# Mutating a nanobody against a bacterial NifU-domain protein

The nanobody covers a mostly helical surface on its target, a bacterial NIF system FeS cluster assembly NifU C-terminal domain-containing protein. Hydrophobic side chains from the helices and an adjoining loop form a patch bordered by acidic residues.

Target sequence: MAIARRVEEALSDVRRALVADGYELAVQDLPGGTLRIQIEAGPQACAECLVPKEVMLEILRASLDGLFHVGTLELLYPGDVSQMNGGDHA

Starting binder, a 113-residue nanobody (VHH): QVQLQESGGGLVQPGGSLRLSCAASGTTSSLKNMGWYRQAPGKERELVASILSGGNTVYAESVEGRFTISRDNVKNTLYLQMNSLKPEDTAMYYCRDFRSGSWGQGTQVTVSS

Predicted complex (target, then binder):
Amino acid sequence: MAIARRVEEALSDVRRALVADGYELAVQDLPGGTLRIQIEAGPQACAECLVPKEVMLEILRASLDGLFHVGTLELLYPGDVSQMNGGDHA
Amino acid sequence: QVQLQESGGGLVQPGGSLRLSCAASGTTSSLKNMGWYRQAPGKERELVASILSGGNTVYAESVEGRFTISRDNVKNTLYLQMNSLKPEDTAMYYCRDFRSGSWGQGTQVTVSS
Repeated sequence: MAIARRVEEALSDVRRALVADGYELAVQDLPGGTLRIQIEAGPQACAECLVPKEVMLEILRASLDGLFHVGTLELLYPGDVSQMNGGDHA
Repeated sequence: QVQLQESGGGLVQPGGSLRLSCAASGTTSSLKNMGWYRQAPGKERELVASILSGGNTVYAESVEGRFTISRDNVKNTLYLQMNSLKPEDTAMYYCRDFRSGSWGQGTQVTVSS
């Protein structure tokens, strides 16, 4: 609970920005210490408002730097397949 | 194409303040998502502050509470107000437009007594 709350607090600004643009941000704590962050487009999402995926990774790593290894992040953008690494969607 | 020009760096004592500017020209309608990065000697470049669509800001833990990112939409200029500067803030600072991927040339900040 305390670790999940600290992660949620660290991501609150990013979540707020995404919600304002019509996106949802979901966080999953996977086995093996991987934190999966999944961004999904809502019905009115602004596609041109979403930064490139590598920039979002940098933002997330900067926000989470005080909590755990940045190398344990998995980011999924809209249209990405989970964990199997299917097609890439810019 | 977006062109970015940083300014405002310099030498400052610990505890001091600086305000960096990043003047943007070119396609200004895409300048909603921008950020400041820094690179210290021997280290990888890191994002320190971003301003996202709708004006929401995100900061690295290391600068939270000391740095403030802002944007002047009339002047198409991004700012970084840096307060309570520490020697570890010494770095070359770059602005970036996230959609175009464009970088500025950088401005040096040196914090030393």

Numbering is sequential along each chain and follows no antibody scheme. At the start, the binder's CDR2 loop lies along the target helix bearing Asp13, Ala17 and Asp21, while CDR1 and CDR3 meet the stretch from Glu48 to Val51. CDR3 and the framework also reach the target helix bearing Val55, Glu58 and Ile59.

All structures here are computational predictions, and every outcome is calculated from the modelled interface rather than measured. Each trial mutates the best design so far, called the working design, and is compared with it.

## 1. Leu52Tyr/Asn56Lys

The predicted binding verdict on Leu52Tyr/Asn56Lys in the binder: much worse. In the working design's CDR2, Leu52 rests on target Ala17 and Ile59, and Asn56 on target Arg16 and Ala17. The variant cannot be placed reliably on the target. Tyrosine may be too bulky, or lysine may be repelled by target Arg16, but their effects cannot be separated.

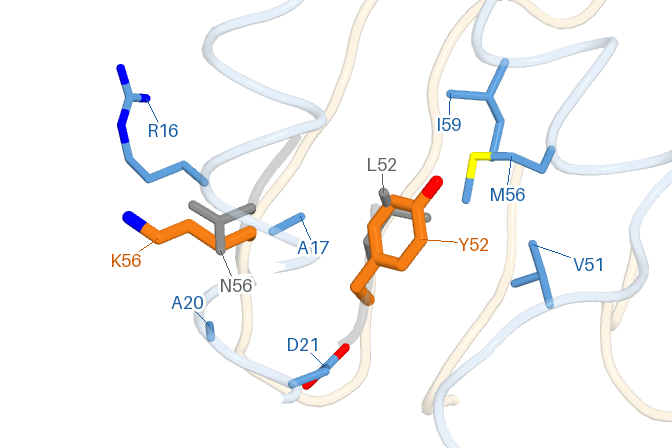
Leu52Tyr/Asn56Lys, with old side chains in gray, new ones in orange, and target residues including Arg16, Ala17 and Ile59 in blue. Here and below, any dashes link polar atoms that lie close in one sampled model; the text follows the consensus of the predictions, so the two can differ.

## 2. Ser53Leu

Ser53Leu on the binder sends predicted binding sharply down from the working design. This CDR2 serine hydrogen bonds to target Asp21 and touches target Cys49. With leucine, no dependable bound arrangement emerges, suggesting that a large nonpolar group fits poorly beside the aspartate.

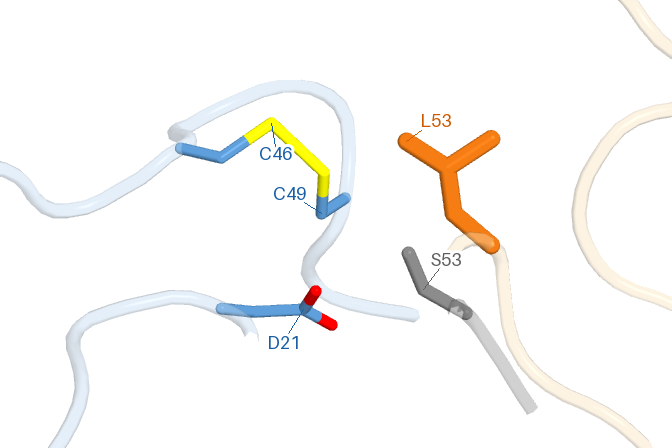
Ser53Leu beside target Asp21, Cys46 and Cys49.

## 3. Arg99Met

As I read the prediction, Arg99Met is a large loss for binding. Arg99, in CDR3, lies against target Glu48 and hydrogen bonds to its backbone. Methionine keeps much of the length but has no side-chain hydrogen bond donor, which may be why the binder's position becomes uncertain.

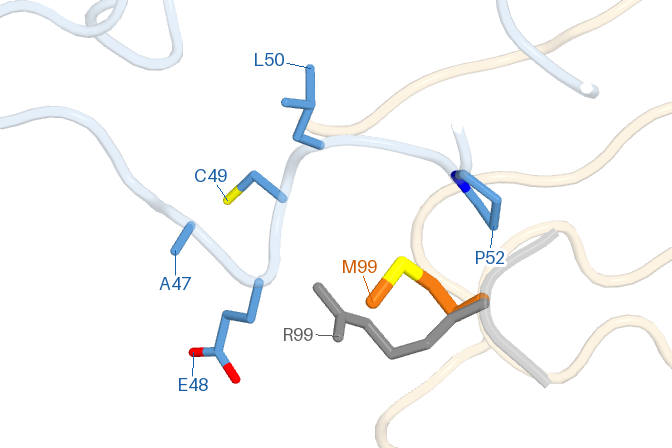
Arg99Met laid onto the earlier design's pose, near target Glu48, Cys49 and Leu50.

## 4. Val58Phe

According to the prediction, the Val58Phe variant binds the target worse than the working design. At this CDR2 position, valine and phenylalanine both touch target Asp13, Val14 and Ile59. The ring adds bulk without finding a new partner, though the contacts alone do not explain the decline.

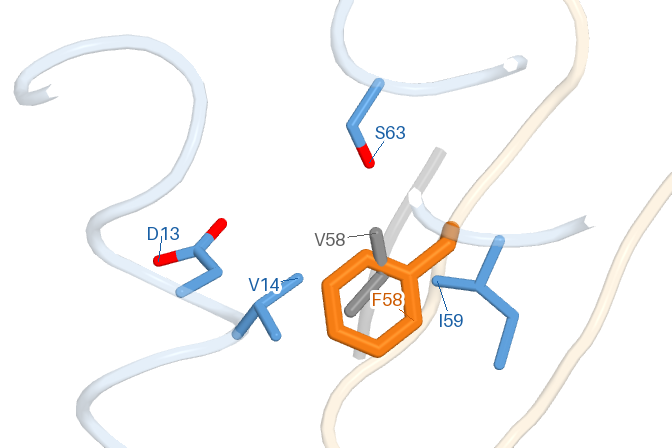
Val58Phe with target Asp13, Val14, Ile59 and Ser63.

## 5. Ser53Ile

Modelling suggests that, with Ser53Ile, the binder loses much of its affinity. Serine's hydrogen bond to target Asp21 is impossible for isoleucine, and the variant yields no trustworthy complex. As with leucine, the space between target Asp21 and Cys49 seems unsuited to a bulky hydrocarbon.

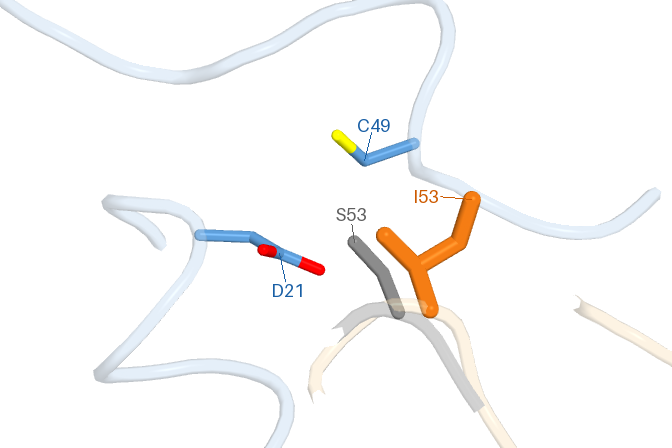
Ser53Ile next to target Asp21 and Cys49.

## 6. Asn56Leu

Computed binding after Asn56Leu is, tentatively, reduced. The binder's asparagine lies against target Arg16 and Ala17, whereas leucine keeps Ala17 and trades Arg16 for Asp13 and Val14. A polar side chain may be the better match for this charged part of the helix.

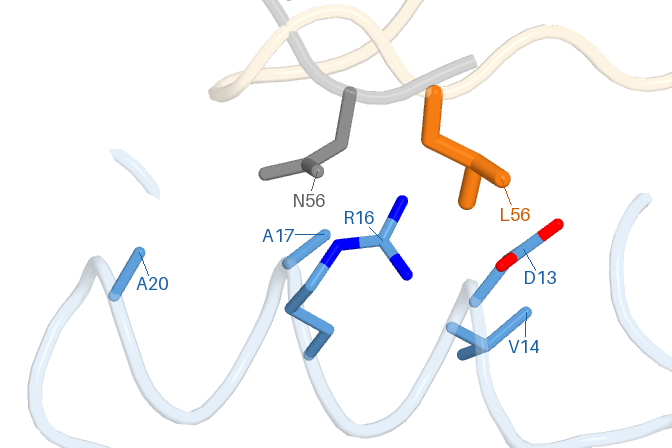
Asn56Leu with target Asp13, Val14, Arg16 and Ala17.

## 7. Ser53Thr

The predicted verdict on Ser53Thr: binding holds about steady. Threonine keeps the contact with target Cys49 but lacks the hydrogen bond to target Asp21. Since that costs little, leucine and isoleucine probably suffer more from their bulk or nonpolar character than from the missing bond. The working design keeps serine.

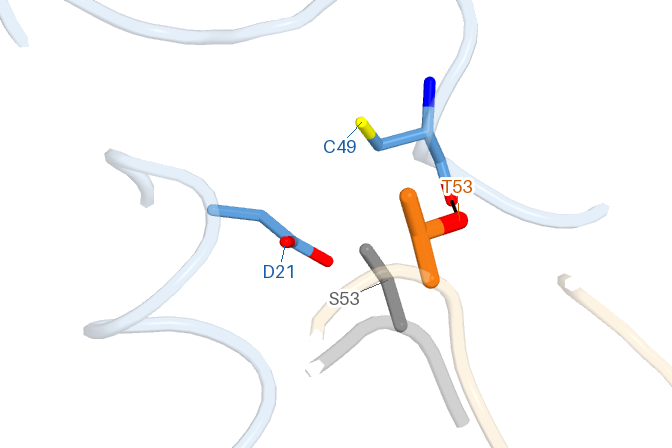
Ser53Thr beside target Asp21 and Cys49.

## 8. Ser50Asp

Ser50Asp on the binder brings modelled binding down relative to the working design. This CDR2 serine only grazes target Ile59. Aspartate presses against it, and binder Leu47 loses contact with target Glu58. Holding a charge against a hydrophobic side chain probably costs more than the closer packing returns.

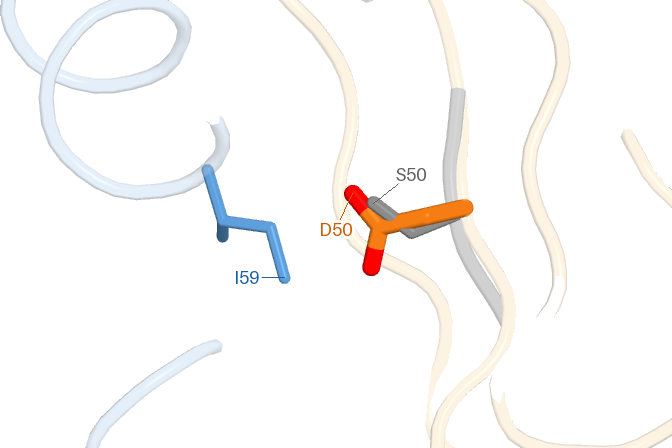
Ser50Asp with target Ile59.

## 9. Leu52Met

The way I see it, Leu52Met is a predicted gain for binding. Methionine touches target Ala17 and Ile59 just as leucine does, so the partners alone do not explain it. Its flexible, unbranched chain may settle more comfortably on this hydrophobic surface. Leu52Met is carried into the working design.

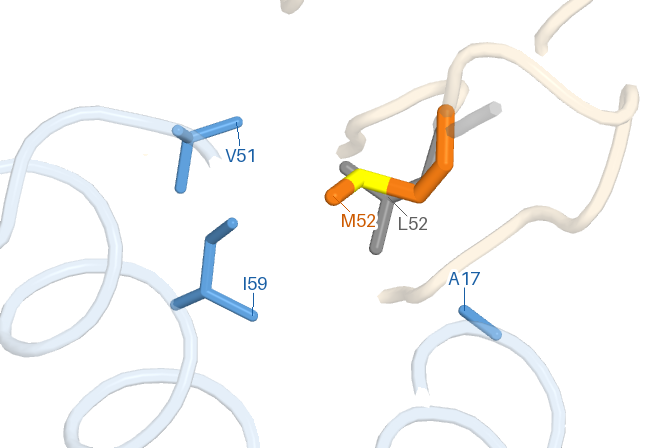
Leu52Met among target Ala17, Val51 and Ile59.

## 10. Arg96Leu

The prediction has the Arg96Leu variant binding far worse than the working design. Arg96, in CDR3, forms a salt bridge with target Glu58, and with leucine the model finds no convincing way to seat the binder. The charge pair may matter in the interface as it stands, or leucine itself may fit badly.

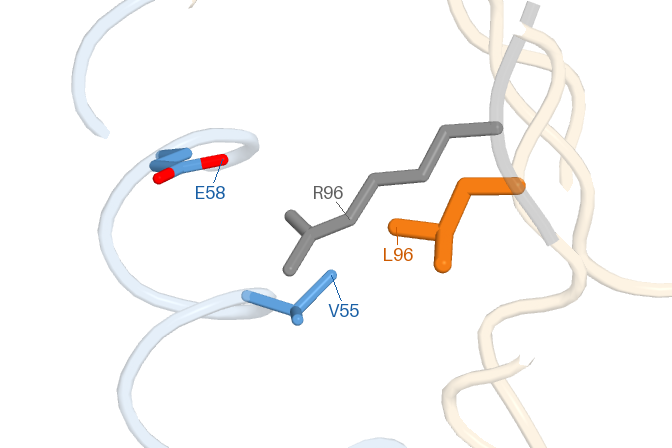
Arg96Leu near target Val55 and Glu58.

## 11. Ser50Asn/Tyr59Met

Modelling suggests that the binder loses affinity with Ser50Asn/Tyr59Met. Binder Ser50 now rests on target Ile59, as does its replacement, and binder position 59 hardly reaches target Ser63 with either side chain. The cost may be indirect: binder Ser53 loses its hydrogen bond to target Asp21, and binder Val58 leaves target Ile59. Neither mutation can be singled out.

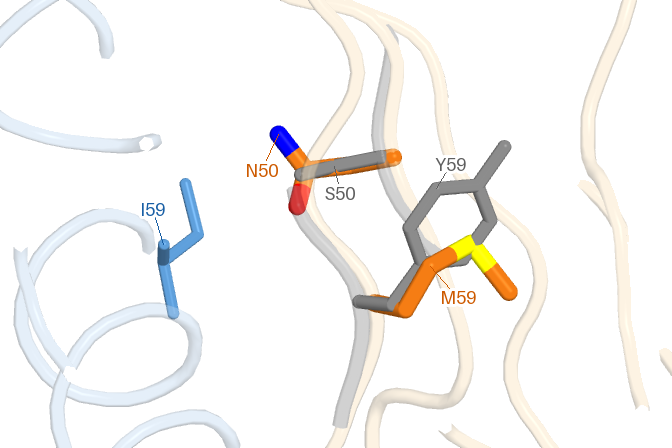
Ser50Asn/Tyr59Met with target Ile59.

## 12. Phe98Lys

Predicted binding after Phe98Lys is, provisionally, much reduced. In CDR3, Phe98 covers target Val51 and Val55, while the lysine variant has no well-defined placement. The two valines offer nothing to compensate a charge, so they probably need a hydrophobic partner.

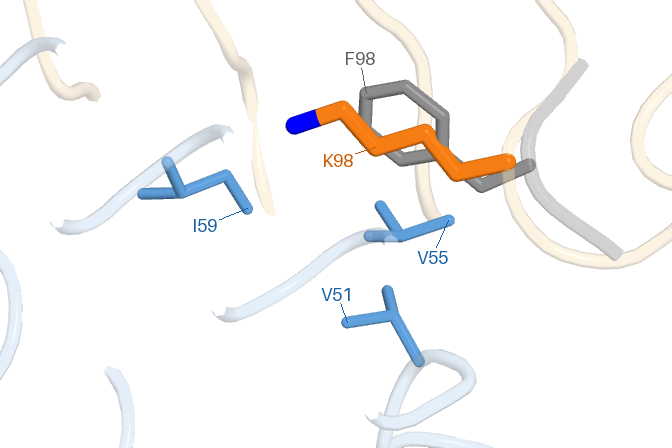
Phe98Lys with target Val51, Val55 and Ile59.

## 13. Ser53Arg

The computed binding verdict on Ser53Arg: far worse. Arginine still touches target Cys49 and exchanges the hydrogen bond to target Asp21 for a salt bridge with target Glu48. Meanwhile, binder Arg99 loses its hydrogen bond to that glutamate's backbone. A large residue again seems disruptive here, even when it finds an opposite charge.

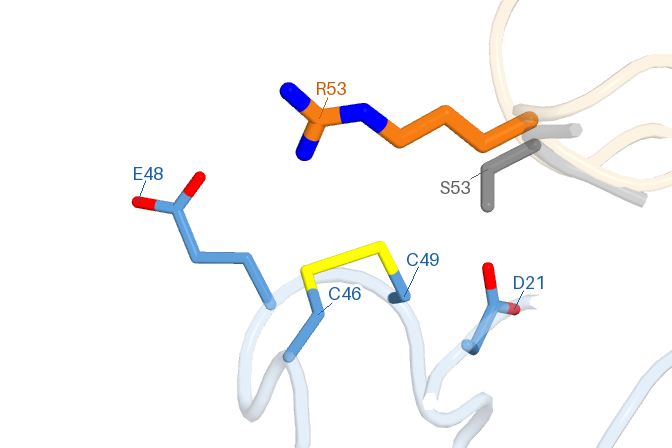
Ser53Arg among target Asp21, Cys46, Glu48 and Cys49.

## 14. Thr57His

With Thr57His on the binder, expected binding falls below that of the working design. Both side chains merely brush target Asp13 from this CDR2 position, but binder Ser50 loses its contact with target Ile59. The mutation may alter how the loop sits.

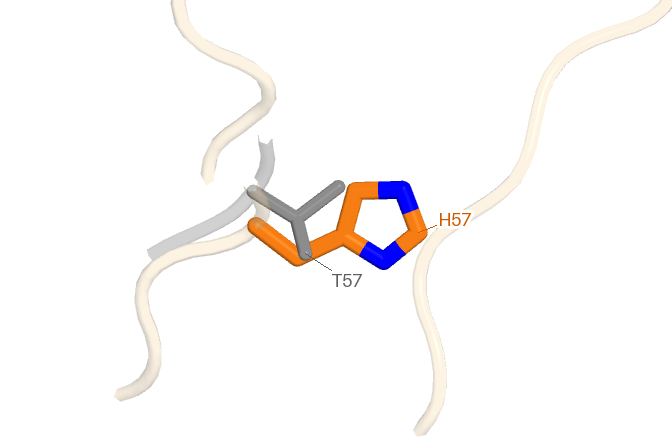
Thr57His, with no target residue close enough to be drawn.

## 15. Ser50Asn/Arg99Ser

I read Ser50Asn/Arg99Ser as a large loss for predicted binding. Binder position 50 stays against target Ile59, though binder Val58 again leaves it. Binder Ser99 makes no lasting contact, giving up arginine's packing and backbone hydrogen bond at target Glu48. Serine is plausibly too short to reach, but either mutation could contribute.

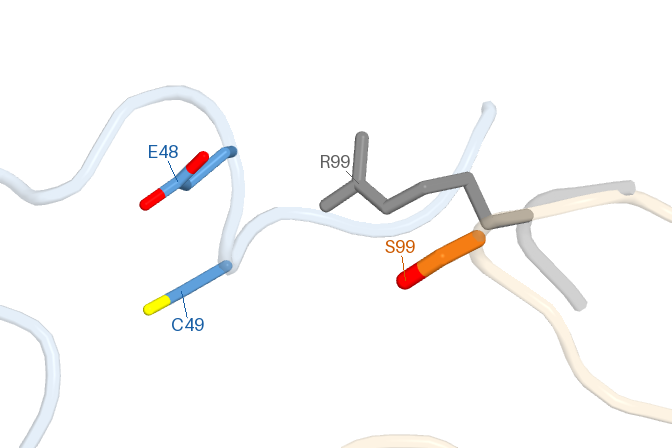
Arg99Ser near target Glu48 and Cys49.

## 16. Thr57Asp

According to the model, the Thr57Asp variant binds less well than the working design. Like threonine, aspartate scarcely meets target Asp13. Elsewhere in the binder, Leu47 shifts from target Glu58 to Ala62, the Gly54 backbone gains a hydrogen bond to target Asp21, and Ser50 leaves target Ile59. Both replacements of Thr57 lose that last contact, consistent with threonine helping to position CDR2.

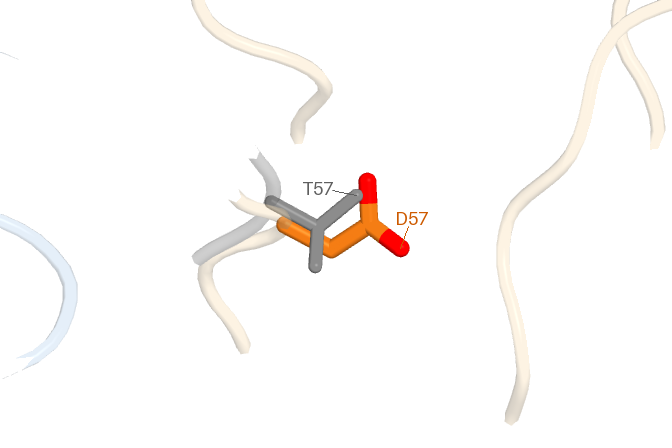
Thr57Asp, with no target residue near enough to appear.

## 17. Gly54Phe/Phe98Leu

Modelling indicates that Gly54Phe/Phe98Leu costs the binder affinity. Where its glycine only skims target Asp21, Phe54 lies on Ala20, Asp21 and Cys49. Binder Leu98 keeps target Val55 but loses Val51. Binder Leu47 also moves from target Glu58 to Ala62, Ser50 leaves target Ile59, and Ser53 loses its bond to target Asp21. The added packing apparently fails to offset these losses, though each mutation's share is unknown.

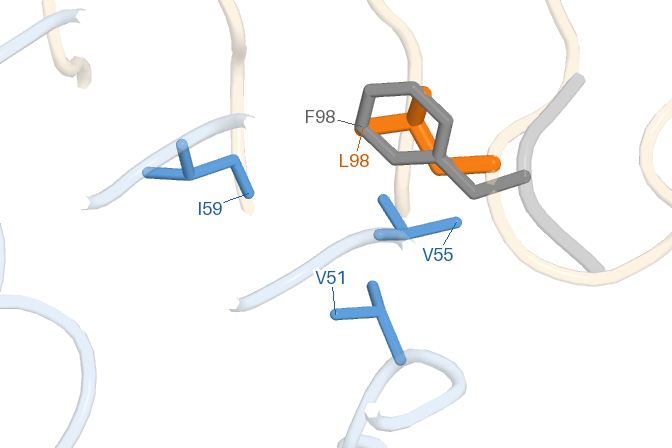
Phe98Leu with target Val51, Val55 and Ile59.

## 18. Asn33Trp

Predicted binding after Asn33Trp is, tentatively, improved. In CDR1, asparagine touches target Val51 and hydrogen bonds to the backbone of target Cys49. Tryptophan spans target Ala17, Leu18, Val51, Met56 and Ile59 and hydrogen bonds to Asp21. Its broad ring and NH group seem well matched to a hydrophobic patch with an acidic rim.

CDR2 adjusts as well: Met52 gains target Asp13 and Val14, Ser53 moves from target Cys49 to Ala17, Ser50 leaves target Ile59, and Val58 leaves target Asp13. Asn33Trp joins Leu52Met in the working design.

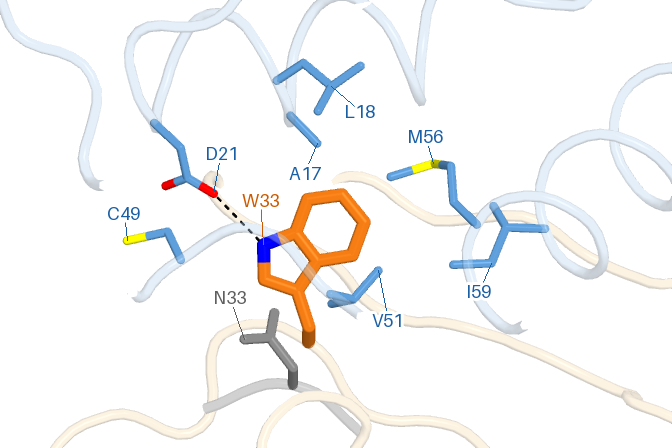
Asn33Trp among target Ala17, Leu18, Asp21, Val51, Met56 and Ile59.

## 19. Arg96Pro/Arg99Tyr

The predicted binding verdict on Arg96Pro/Arg99Tyr: improved. By now binder Arg96 has no salt bridge and only grazes target Val55 and Glu58, so proline, which makes no stable contact, may give up little. Binder Arg99 touches target Cys49 and bonds to the Glu48 backbone. Tyrosine instead hydrogen bonds to the backbone of target Cys49 and lies along Cys49, Leu50 and Val51.

Binder Lys32 gains target Cys49 and binder Ser50 regains target Ile59, while binder Leu47, Val58 and Phe98 lose target Glu58, Ser63 and Ile59, respectively. Tyrosine's packing may help, as may proline's stiffening of CDR3, but neither is tested alone. Both are carried forward.

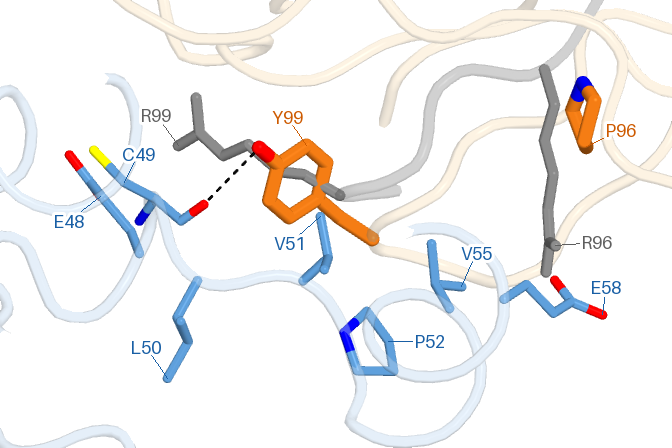
Arg96Pro/Arg99Tyr with target residues including Glu48, Cys49, Leu50, Val51 and Glu58.

## The resulting design

The best design overall carries Asn33Trp/Leu52Met/Arg96Pro/Arg99Tyr. It is predicted to bind far better than the start, and its interface is modelled with confidence.

Final sequence: QVQLQESGGGLVQPGGSLRLSCAASGTTSSLKWMGWYRQAPGKERELVASIMSGGNTVYAESVEGRFTISRDNVKNTLYLQMNSLKPEDTAMYYCPDFYSGSWGQGTQVTVSS

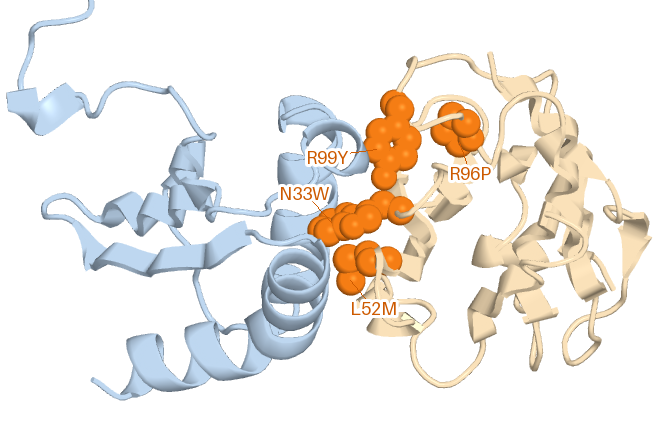
The whole final complex, with the target pale blue, the binder pale orange, and side chains that differ from the start as orange spheres.

## What this target wants from a binder

The predictions favor hydrophobic coverage of target Ala17, Leu18, Val51, Val55 and Ile59, with hydrogen bonds around the edge. On the binder, that means tryptophan at 33 to bridge the helices and reach target Asp21, flexible methionine at 52, and phenylalanine at 98 over the two valines. Position 99 appears to need a long hydrogen bond donor that reaches the target backbone, such as arginine or, alongside Pro96, tyrosine. Framework Tyr37, never varied, adds a hydrogen bond to target Glu58.

The rest of CDR2 fares best with modest side chains: serine at 50, serine or threonine at 53, asparagine at 56, threonine at 57 and valine at 58. The predictions disfavor bulk at binder positions 53 and 58, and charges at 50 or 98 facing the hydrophobic patch. They also disfavor leucine in place of binder Arg96 while it pairs with target Glu58, although the best design does without that salt bridge.